Biochemist: The target is an anaerobic dehydrogenase, or possibly one domain of it: MAEFTKVSKVLLESNGIYFIECPGCKTLHPLHVGQHHKVRWDFDGNLEKPTFSPSLMVNGGHSSQCHSFIRNGQIQFLSDCHHALAGQTVDLPEVEEL

The starting antibody Fv, numbered sequentially along each chain, is: VH: EVQLQQSGAELVKPGASVKLSCTASGFTDTDRFSHWVKQRPEQGLEWIGRINQKDGRTKYDPKFQGKATITADTSSNTAYLQLSSLTSEDTAVYYCARGMSMQYWGQGTTLTVSS VL: DIVLTQSQKFMSTSVGDRVSVTCKASQNVVFLLAWYQQKPGQSPKALIYSASNRYSGVPDRFTGSGSGTDFTLTISNVQSEDLAEYFCQQSLSITLTFGGGTKLEIK

A model of the two together, with the target as the first chain:
């Protein structure tokens, strides 16, 4: 049984959590939109070109830090990312159907 | 019942190439990924990469870029692992696995690289 | 790379006991953590996916728990056939990685 649902070209969903593939980290990044999580994002509901607010910080303060905005189906990396795409904006990659 | 049958043990010289195979049989209606995993006693389990059987798209651990090439033949339900420029570090048991979380595993193929 | 650390390389227990195998991830893997059993001379066998879900045919004495960075495989009412090495594995990254393994001995 699949534990994920591919809800668009760029989004996976599982248990009320949305996931994107980060081209900088080469990992999935979770975006909690439900009320049962301490940290949650506002989602504009656009599955094909999603916007999540506020910014997304993954592994803050660590060697794998990734800091970004997800806007209109793109990921905008801030300069404090610890990977090669720091400071760049790219389209969200297509996620694989799991 | 899903079964994965791997090709037989290989003894090869350094510098050569080898191509290992893994043929699936039985029911596989939703599974699209074939994985290859290397196991050495001191190194544990190392994921090499995977191929999506439906579109041929591959993903590799960077450590195996240039060493490993994963292909598949959908008509025979067979995945392949080609290893090039063999060294003693490539001596290992190689497993194929299929499923969302590598649910099904082959019996393993022992590769020995010896001068 | 996401490093999975199983701090106990060896554990010893007795039939009927309860034992917990731990796995610590170098970064938050949400719930994308699986557990495998490898008996001597055999291929790995999948036990748990998504931190806590047992595959069909896996005895209910095997329980996965945890999220984020700290995960546990608990074996209650240990049986002699549970003699094996246990590995965790994450799938949050494109590059899948395994823990170093925990060998369980049964006295």
């Amino acid at each position: 049984m699949a534990e994920f649902t591919k809800v668009s070209k760029v989004l996976l969903e599982s248990n009320g959590i949305y996931f994107i593939e980060c081209p900088g980290c080469k990992t999935l990044h979770p975006l909690h939109v439900g009320q049962h999580h301490k940290v949650r994002w506002d989602f504009d509901g656009n599955l094909e070109k999603p916007t999540f607010s506020p910014s997304l910080m993954v592994n803050g303060g660590h060697s794998s830090q990734c800091h970004s905005f997800i806007r209109n189906g793109q990921i905008q990396f801030l300069s404090d990312c610890h990977h090669a795409l720091a400071g760049q904006t790219v389209d969200l990659p297509e996620v694989e159907e799991l | 019942e899903v079964q994965l049958q791997q090709s037989g043990a290989e003894l090869v010289k350094p510098g050569a190439s080898v191509k290992l195979s893994c043929t699936a049989s039985g029911f596989t209606d939703t599974d699209r990924f074939s994985h290859w995993v290397k196991q050495r006693p001191e190194q544990g389990l190392e994921w090499i990469g995977r191929i999506n059987q439906k579109d041929g798209r591959t993903k590799y651990d960077p450590k195996f870029q240039g060493k490993a090439t994963i292909t598949a033949d959908t008509s025979s339900n067979t995945a392949y692992l080609q290893l090039s420029s063999l060294t003693s570090e490539d001596t290992a048991v190689y497993y194929c696995a299929r499923g969302m979380s590598m649910q099904y595993w082959g019996q393993g193929t022992t590769l020995t690289v010896s001068s | 790379d996401i490093v999975l650390t199983q701090s106990q390389k060896f554990m010893s227990t007795s039939v009927g006991d309860r034992v917990s195998v731990t796995c610590k991830a170098s970064q938050n893997v949400v719930f994308l953590l699986a557990w495998y059993q490898q008996k001597p001379g055999q291929s790995p066998k999948a036990l748990i996916y998504s931190a806590s879900n047992r595959y069909s045919g896996v005895p209910d004495r095997f329980t996965g728990s945890g999220s984020g960075t700290d995960f546990t495989l608990t074996i209650s009412n240990v049986q002699s056939e549970d003699l094996a090495e246990y590995f965790c594995q994450q799938s949050l990254s494109i590059t899948l990685t395994f823990g170093g393994g925990t060998k369980l001995e049964i006295k």

Structural biologist: Every structure we discuss, and every gain, loss or tie in binding, is computed rather than measured.

Biochemist: Light-chain L32, in CDR-L1, packs against target F4. What is the expected outcome of L32→P?

Structural biologist: Probably much weaker binding, with no reliable pose. Proline may distort the loop as well as remove leucine's reach toward the aromatic ring.

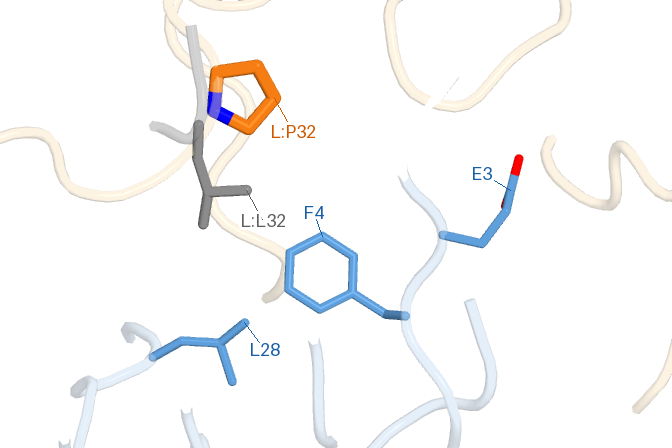
Light-chain L32→P near target E3, F4 and L28, with the old side chain gray, the new orange and target residues blue. Dashes in these pictures mark polar contacts in a single prediction; only those that persist from model to model count as bonds in the text.

Biochemist: Light-chain I94, in CDR-L3, rests on target K26, and their backbones hydrogen-bond. How does I94→Y change affinity?

Structural biologist: It probably lowers it sharply. No convincing complex emerges; the ring may be too bulky beside the paired backbones.

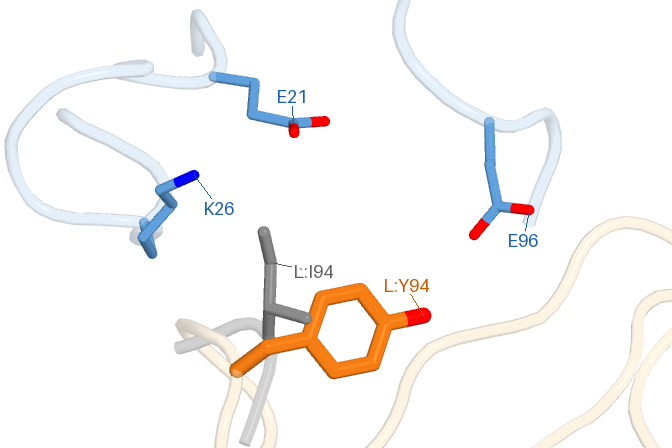
Light-chain I94→Y, overlaid on the earlier pose, near target E21, K26 and E96.

Biochemist: Light-chain L92 lies against target T27 and L28, with a backbone hydrogen bond to L28. How would L92→T fare?

Structural biologist: Likely far worse than the running best, and the pose is uncertain. Shorter, more polar threonine presumably covers that strand poorly.

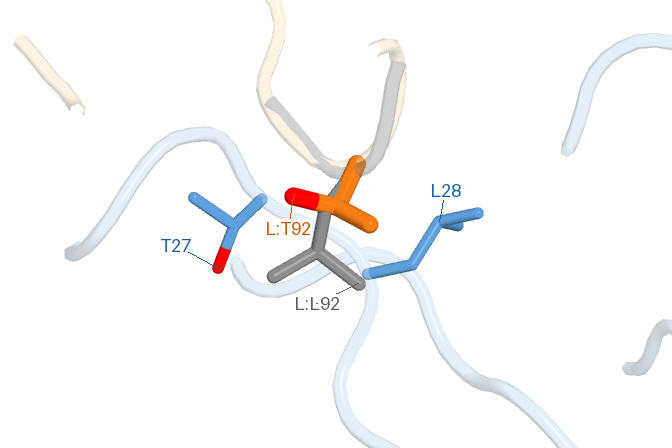
Light-chain L92→T, overlaid on the earlier pose, near target T27 and L28.

Biochemist: Light-chain S93 only grazes target K26 and T27. Does S93→R impair binding?

Structural biologist: Yes, severely in the prediction, which gives no dependable pose. Between the residues pairing with the target strand, there may be no room for arginine.

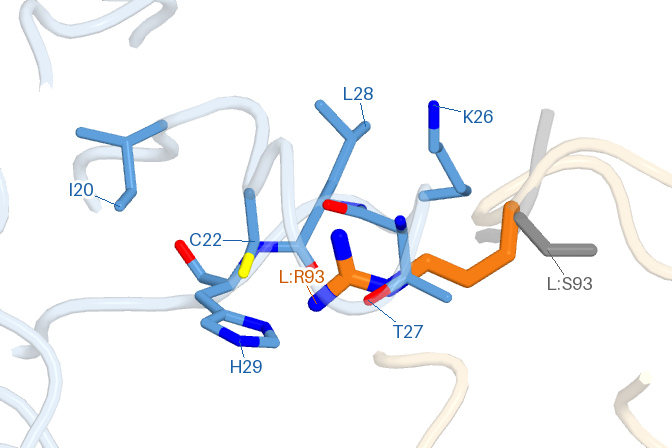
Light-chain S93→R, overlaid on the earlier pose, near target K26, T27, L28 and H29.

Biochemist: Back to light-chain I94, against target K26. Does I94→K make a weaker binder?

Structural biologist: A far weaker one is predicted, without a trustworthy pose. Replacing a branched hydrophobic group with a positive charge beside a target lysine plausibly spoils the packing.

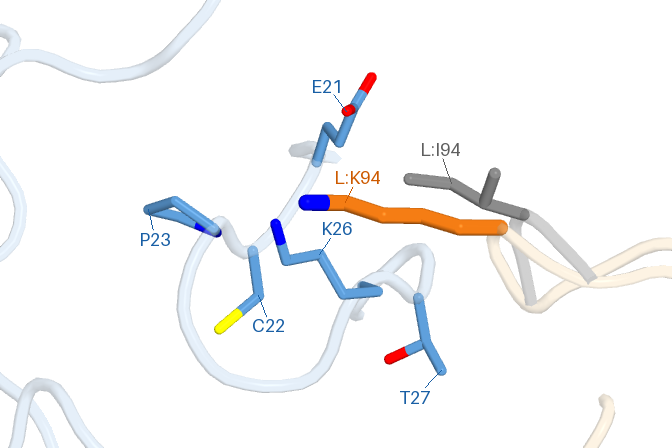
Light-chain I94→K, overlaid on the earlier pose, near target E21, K26 and T27.

Biochemist: Light-chain L32 still contacts target F4. What is the impact of L32→G?

Structural biologist: Computed binding strength falls steeply, and no arrangement is convincing. Glycine, like proline, loses leucine's bulk and alters backbone flexibility; either could matter.

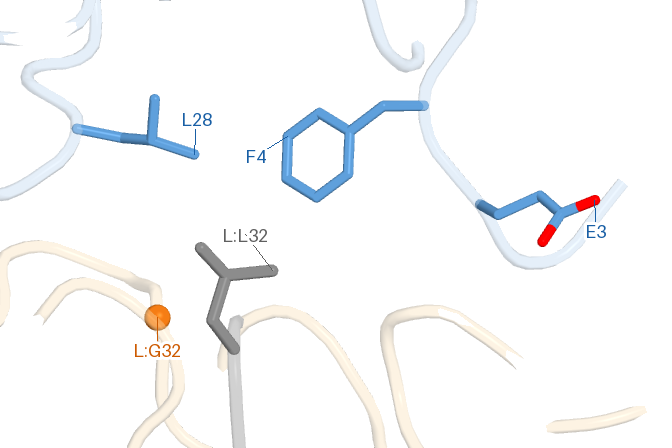
Light-chain L32→G near target E3, F4 and L28.

Biochemist: Light-chain F31 packs against target F4 and F19. What should we expect from F31→W?

Structural biologist: Probably diminished binding. Tryptophan meets target S14 and I17 instead, suggesting that the larger ring fits the aromatic patch less well. The starting design remains the running best.

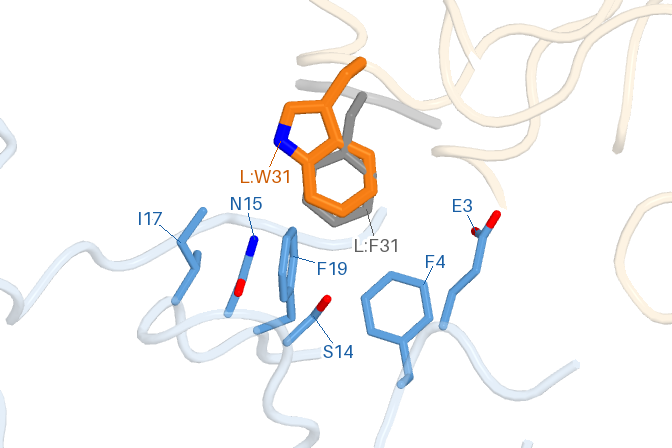
Light-chain F31→W near target F4, S14, I17 and F19.

Biochemist: Heavy-chain M100, in CDR-H3, touches target A2. What does M100→Q do to affinity?

Structural biologist: It probably raises it greatly, and this becomes the running best. Glutamine packs on target F4 and hydrogen-bonds to the backbone of E3 and F4, so its amide likely satisfies polar groups that methionine cannot. Heavy-chain N52, K54 and R57 also gain contacts with the target's C-terminal tail, while light-chain V30 loses target F19 and light-chain F31 loses target F4.

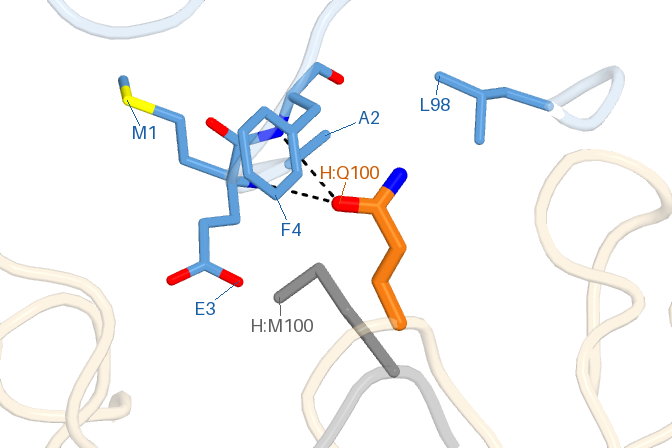
Heavy-chain M100→Q near target A2, E3 and F4.

Biochemist: Next door, heavy-chain S101 hydrogen-bonds to target E3. With S101→R added, how would the design compare?

Structural biologist: Likely on par with the running best, so serine stays. Arginine packs against target M1 and E3 and hydrogen-bonds to the M1 backbone, apparently an even trade.

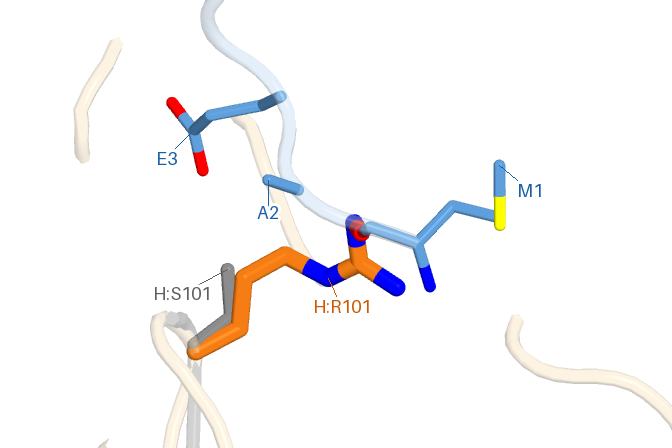
Heavy-chain S101→R near target M1, A2 and E3.

Biochemist: Light-chain L92 still holds target T27 and L28. With heavy-chain Q100 present, does L92→T hurt binding?

Structural biologist: Yes, badly by prediction, again leaving no credible pose. The heavy-chain gain seems unable to compensate for losing this leucine.

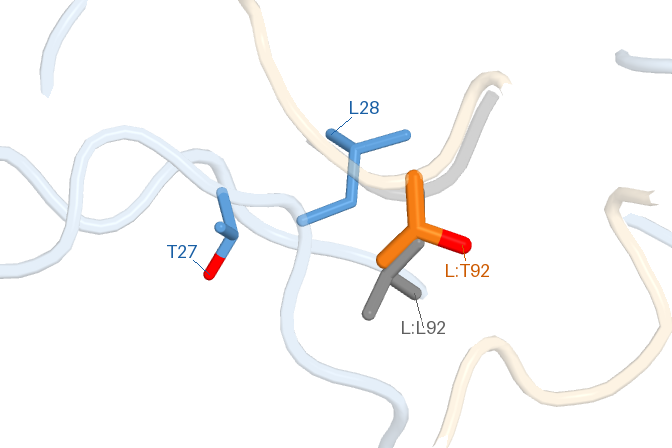
Light-chain L92→T near target T27 and L28.

Biochemist: Does light-chain I94→A, where isoleucine packs and pairs backbones with target K26, weaken the binder?

Structural biologist: Yes, it is modelled as much weaker. The backbone bond survives, but the packing disappears, as do the tail contacts gained by heavy-chain N52, K54 and R57. Taken with tyrosine and lysine, this suggests that isoleucine's size and hydrophobicity both matter.

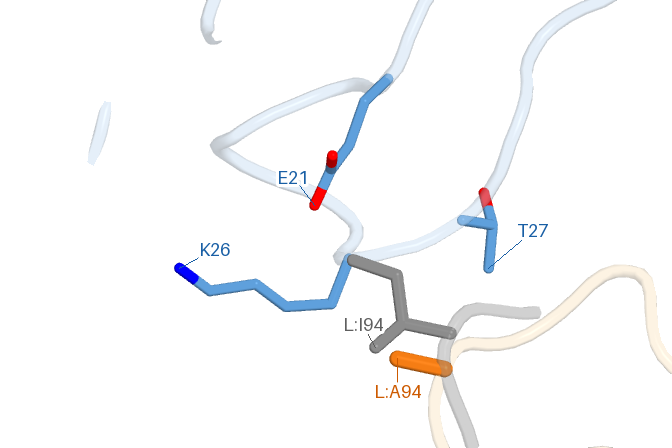
Light-chain I94→A near target E21, K26 and T27.

Biochemist: Heavy-chain F33, in CDR-H1, lies against target E96 and L98. How does F33→R affect binding strength?

Structural biologist: Predicted strength increases, making this the running best. Arginine gives up L98 but keeps packing on E96 and adds a salt bridge, which likely suits the acidic tail better. Heavy-chain R50 and N52 gain contacts with E96, and heavy-chain D55 no longer sits near its like charge. In exchange, heavy-chain R57 stops packing on E96, and heavy-chain K59 loses its salt bridge to target E21.

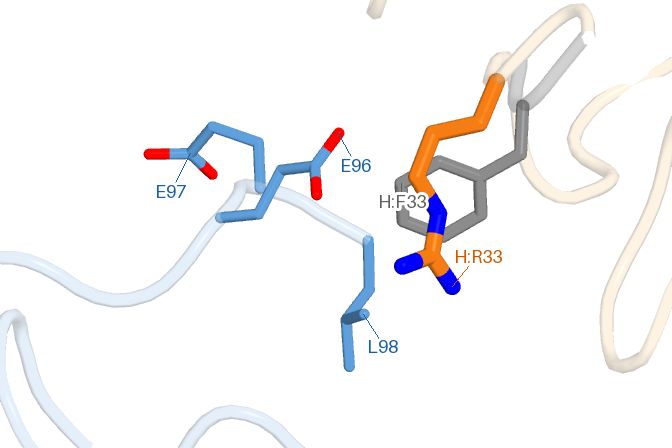
Heavy-chain F33→R near target E96, E97 and L98.

Biochemist: Heavy-chain N52, in CDR-H2, packs on target E96 and hydrogen-bonds to it and to the E97 backbone. What is expected of N52→Y?

Structural biologist: Probably a large loss of binding. Tyrosine packs and hydrogen-bonds with E97 but abandons E96. Light-chain F31 regains target F4, yet heavy-chain K54 and D55 lose contacts with the tail. The ring likely disrupts a network that compact asparagine supports.

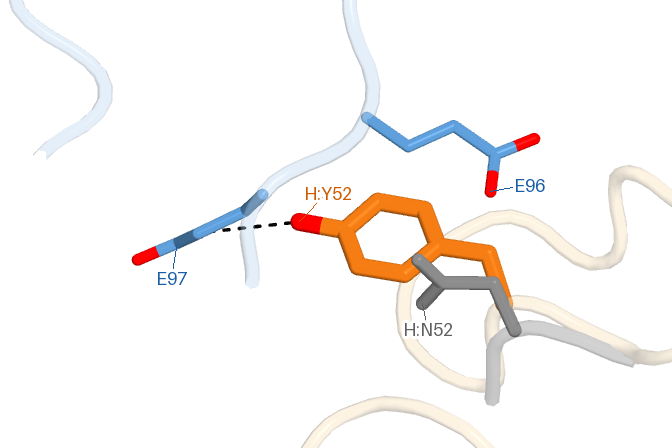
Heavy-chain N52→Y near target E96 and E97.

Biochemist: Light-chain S93 still just brushes target K26 and T27. How does S93→R change affinity in this background?

Structural biologist: It probably lowers it drastically, again with no settled pose. Crowding remains plausible, though serine's sparse contacts don't explain the result.

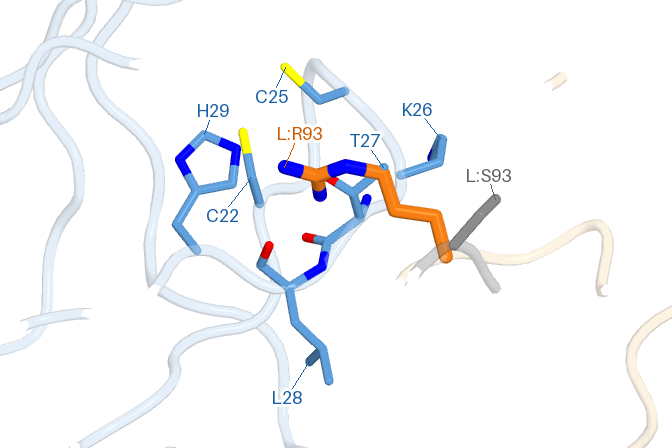
Light-chain S93→R, overlaid on the earlier pose, near target C25, K26, T27 and L28.

Biochemist: Light-chain S91 makes only glancing contact with target E3 and L28. How would S91→R fare?

Structural biologist: Likely level with the running best, so it is not kept. Arginine forms a salt bridge with target E3, light-chain S50 gains a hydrogen bond there, and light-chain L32 picks up target F19. Heavy-chain S101 loses its bond to E3, however, perhaps offsetting those gains.

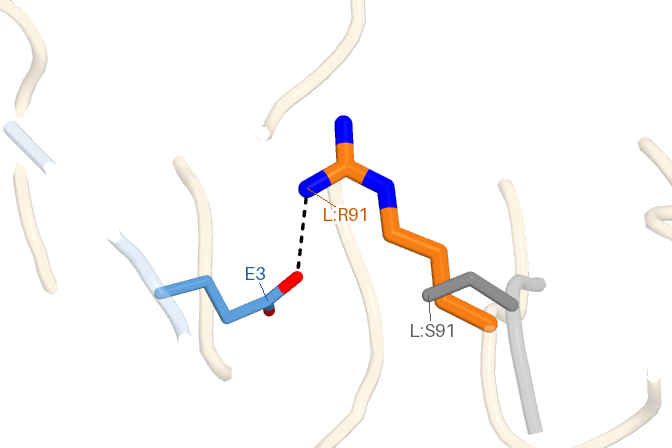
Light-chain S91→R near target E3.

Biochemist: Which design is best overall?

Structural biologist: The one with heavy-chain F33→R/M100→Q, predicted to bind far better than the start, with a confidently modelled interface: VH: EVQLQQSGAELVKPGASVKLSCTASGFTDTDRRSHWVKQRPEQGLEWIGRINQKDGRTKYDPKFQGKATITADTSSNTAYLQLSSLTSEDTAVYYCARGQSMQYWGQGTTLTVSS VL: DIVLTQSQKFMSTSVGDRVSVTCKASQNVVFLLAWYQQKPGQSPKALIYSASNRYSGVPDRFTGSGSGTDFTLTISNVQSEDLAEYFCQQSLSITLTFGGGTKLEIK

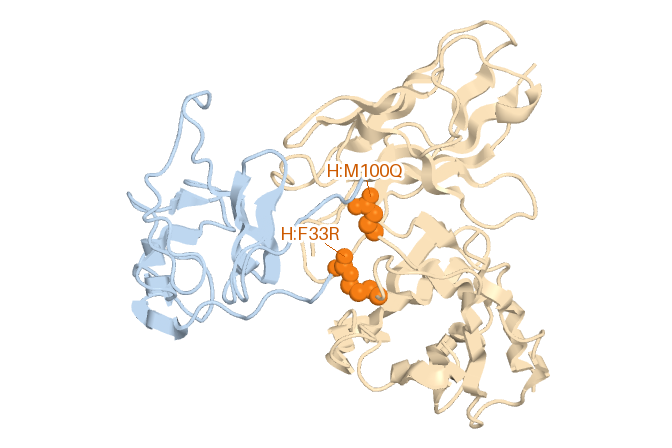
The final complex, target pale blue and binder pale orange, with heavy-chain R33 and Q100 as orange spheres.

Biochemist: What does this target want from a binder?

Structural biologist: The predictions favor hydrophobic side chains along its strands. Light-chain L92 and I94 pack while pairing backbones with target L28 and K26, with a small serine between them. Light-chain V30 and F31 cover target F19, and light-chain L32 covers target F4.

At the target's ends, they favor polar partners: an amide at heavy-chain 100 for the N-terminal backbone, and heavy-chain R33, R50 and compact N52 around target E96.

They disfavor shrinking light-chain 32, 92 or 94, putting lysine at light-chain 94 or arginine at 93, and placing larger rings at light-chain 31 and 94 or heavy-chain 52. Adding arginine near target E3 brings new contacts but no predicted gain.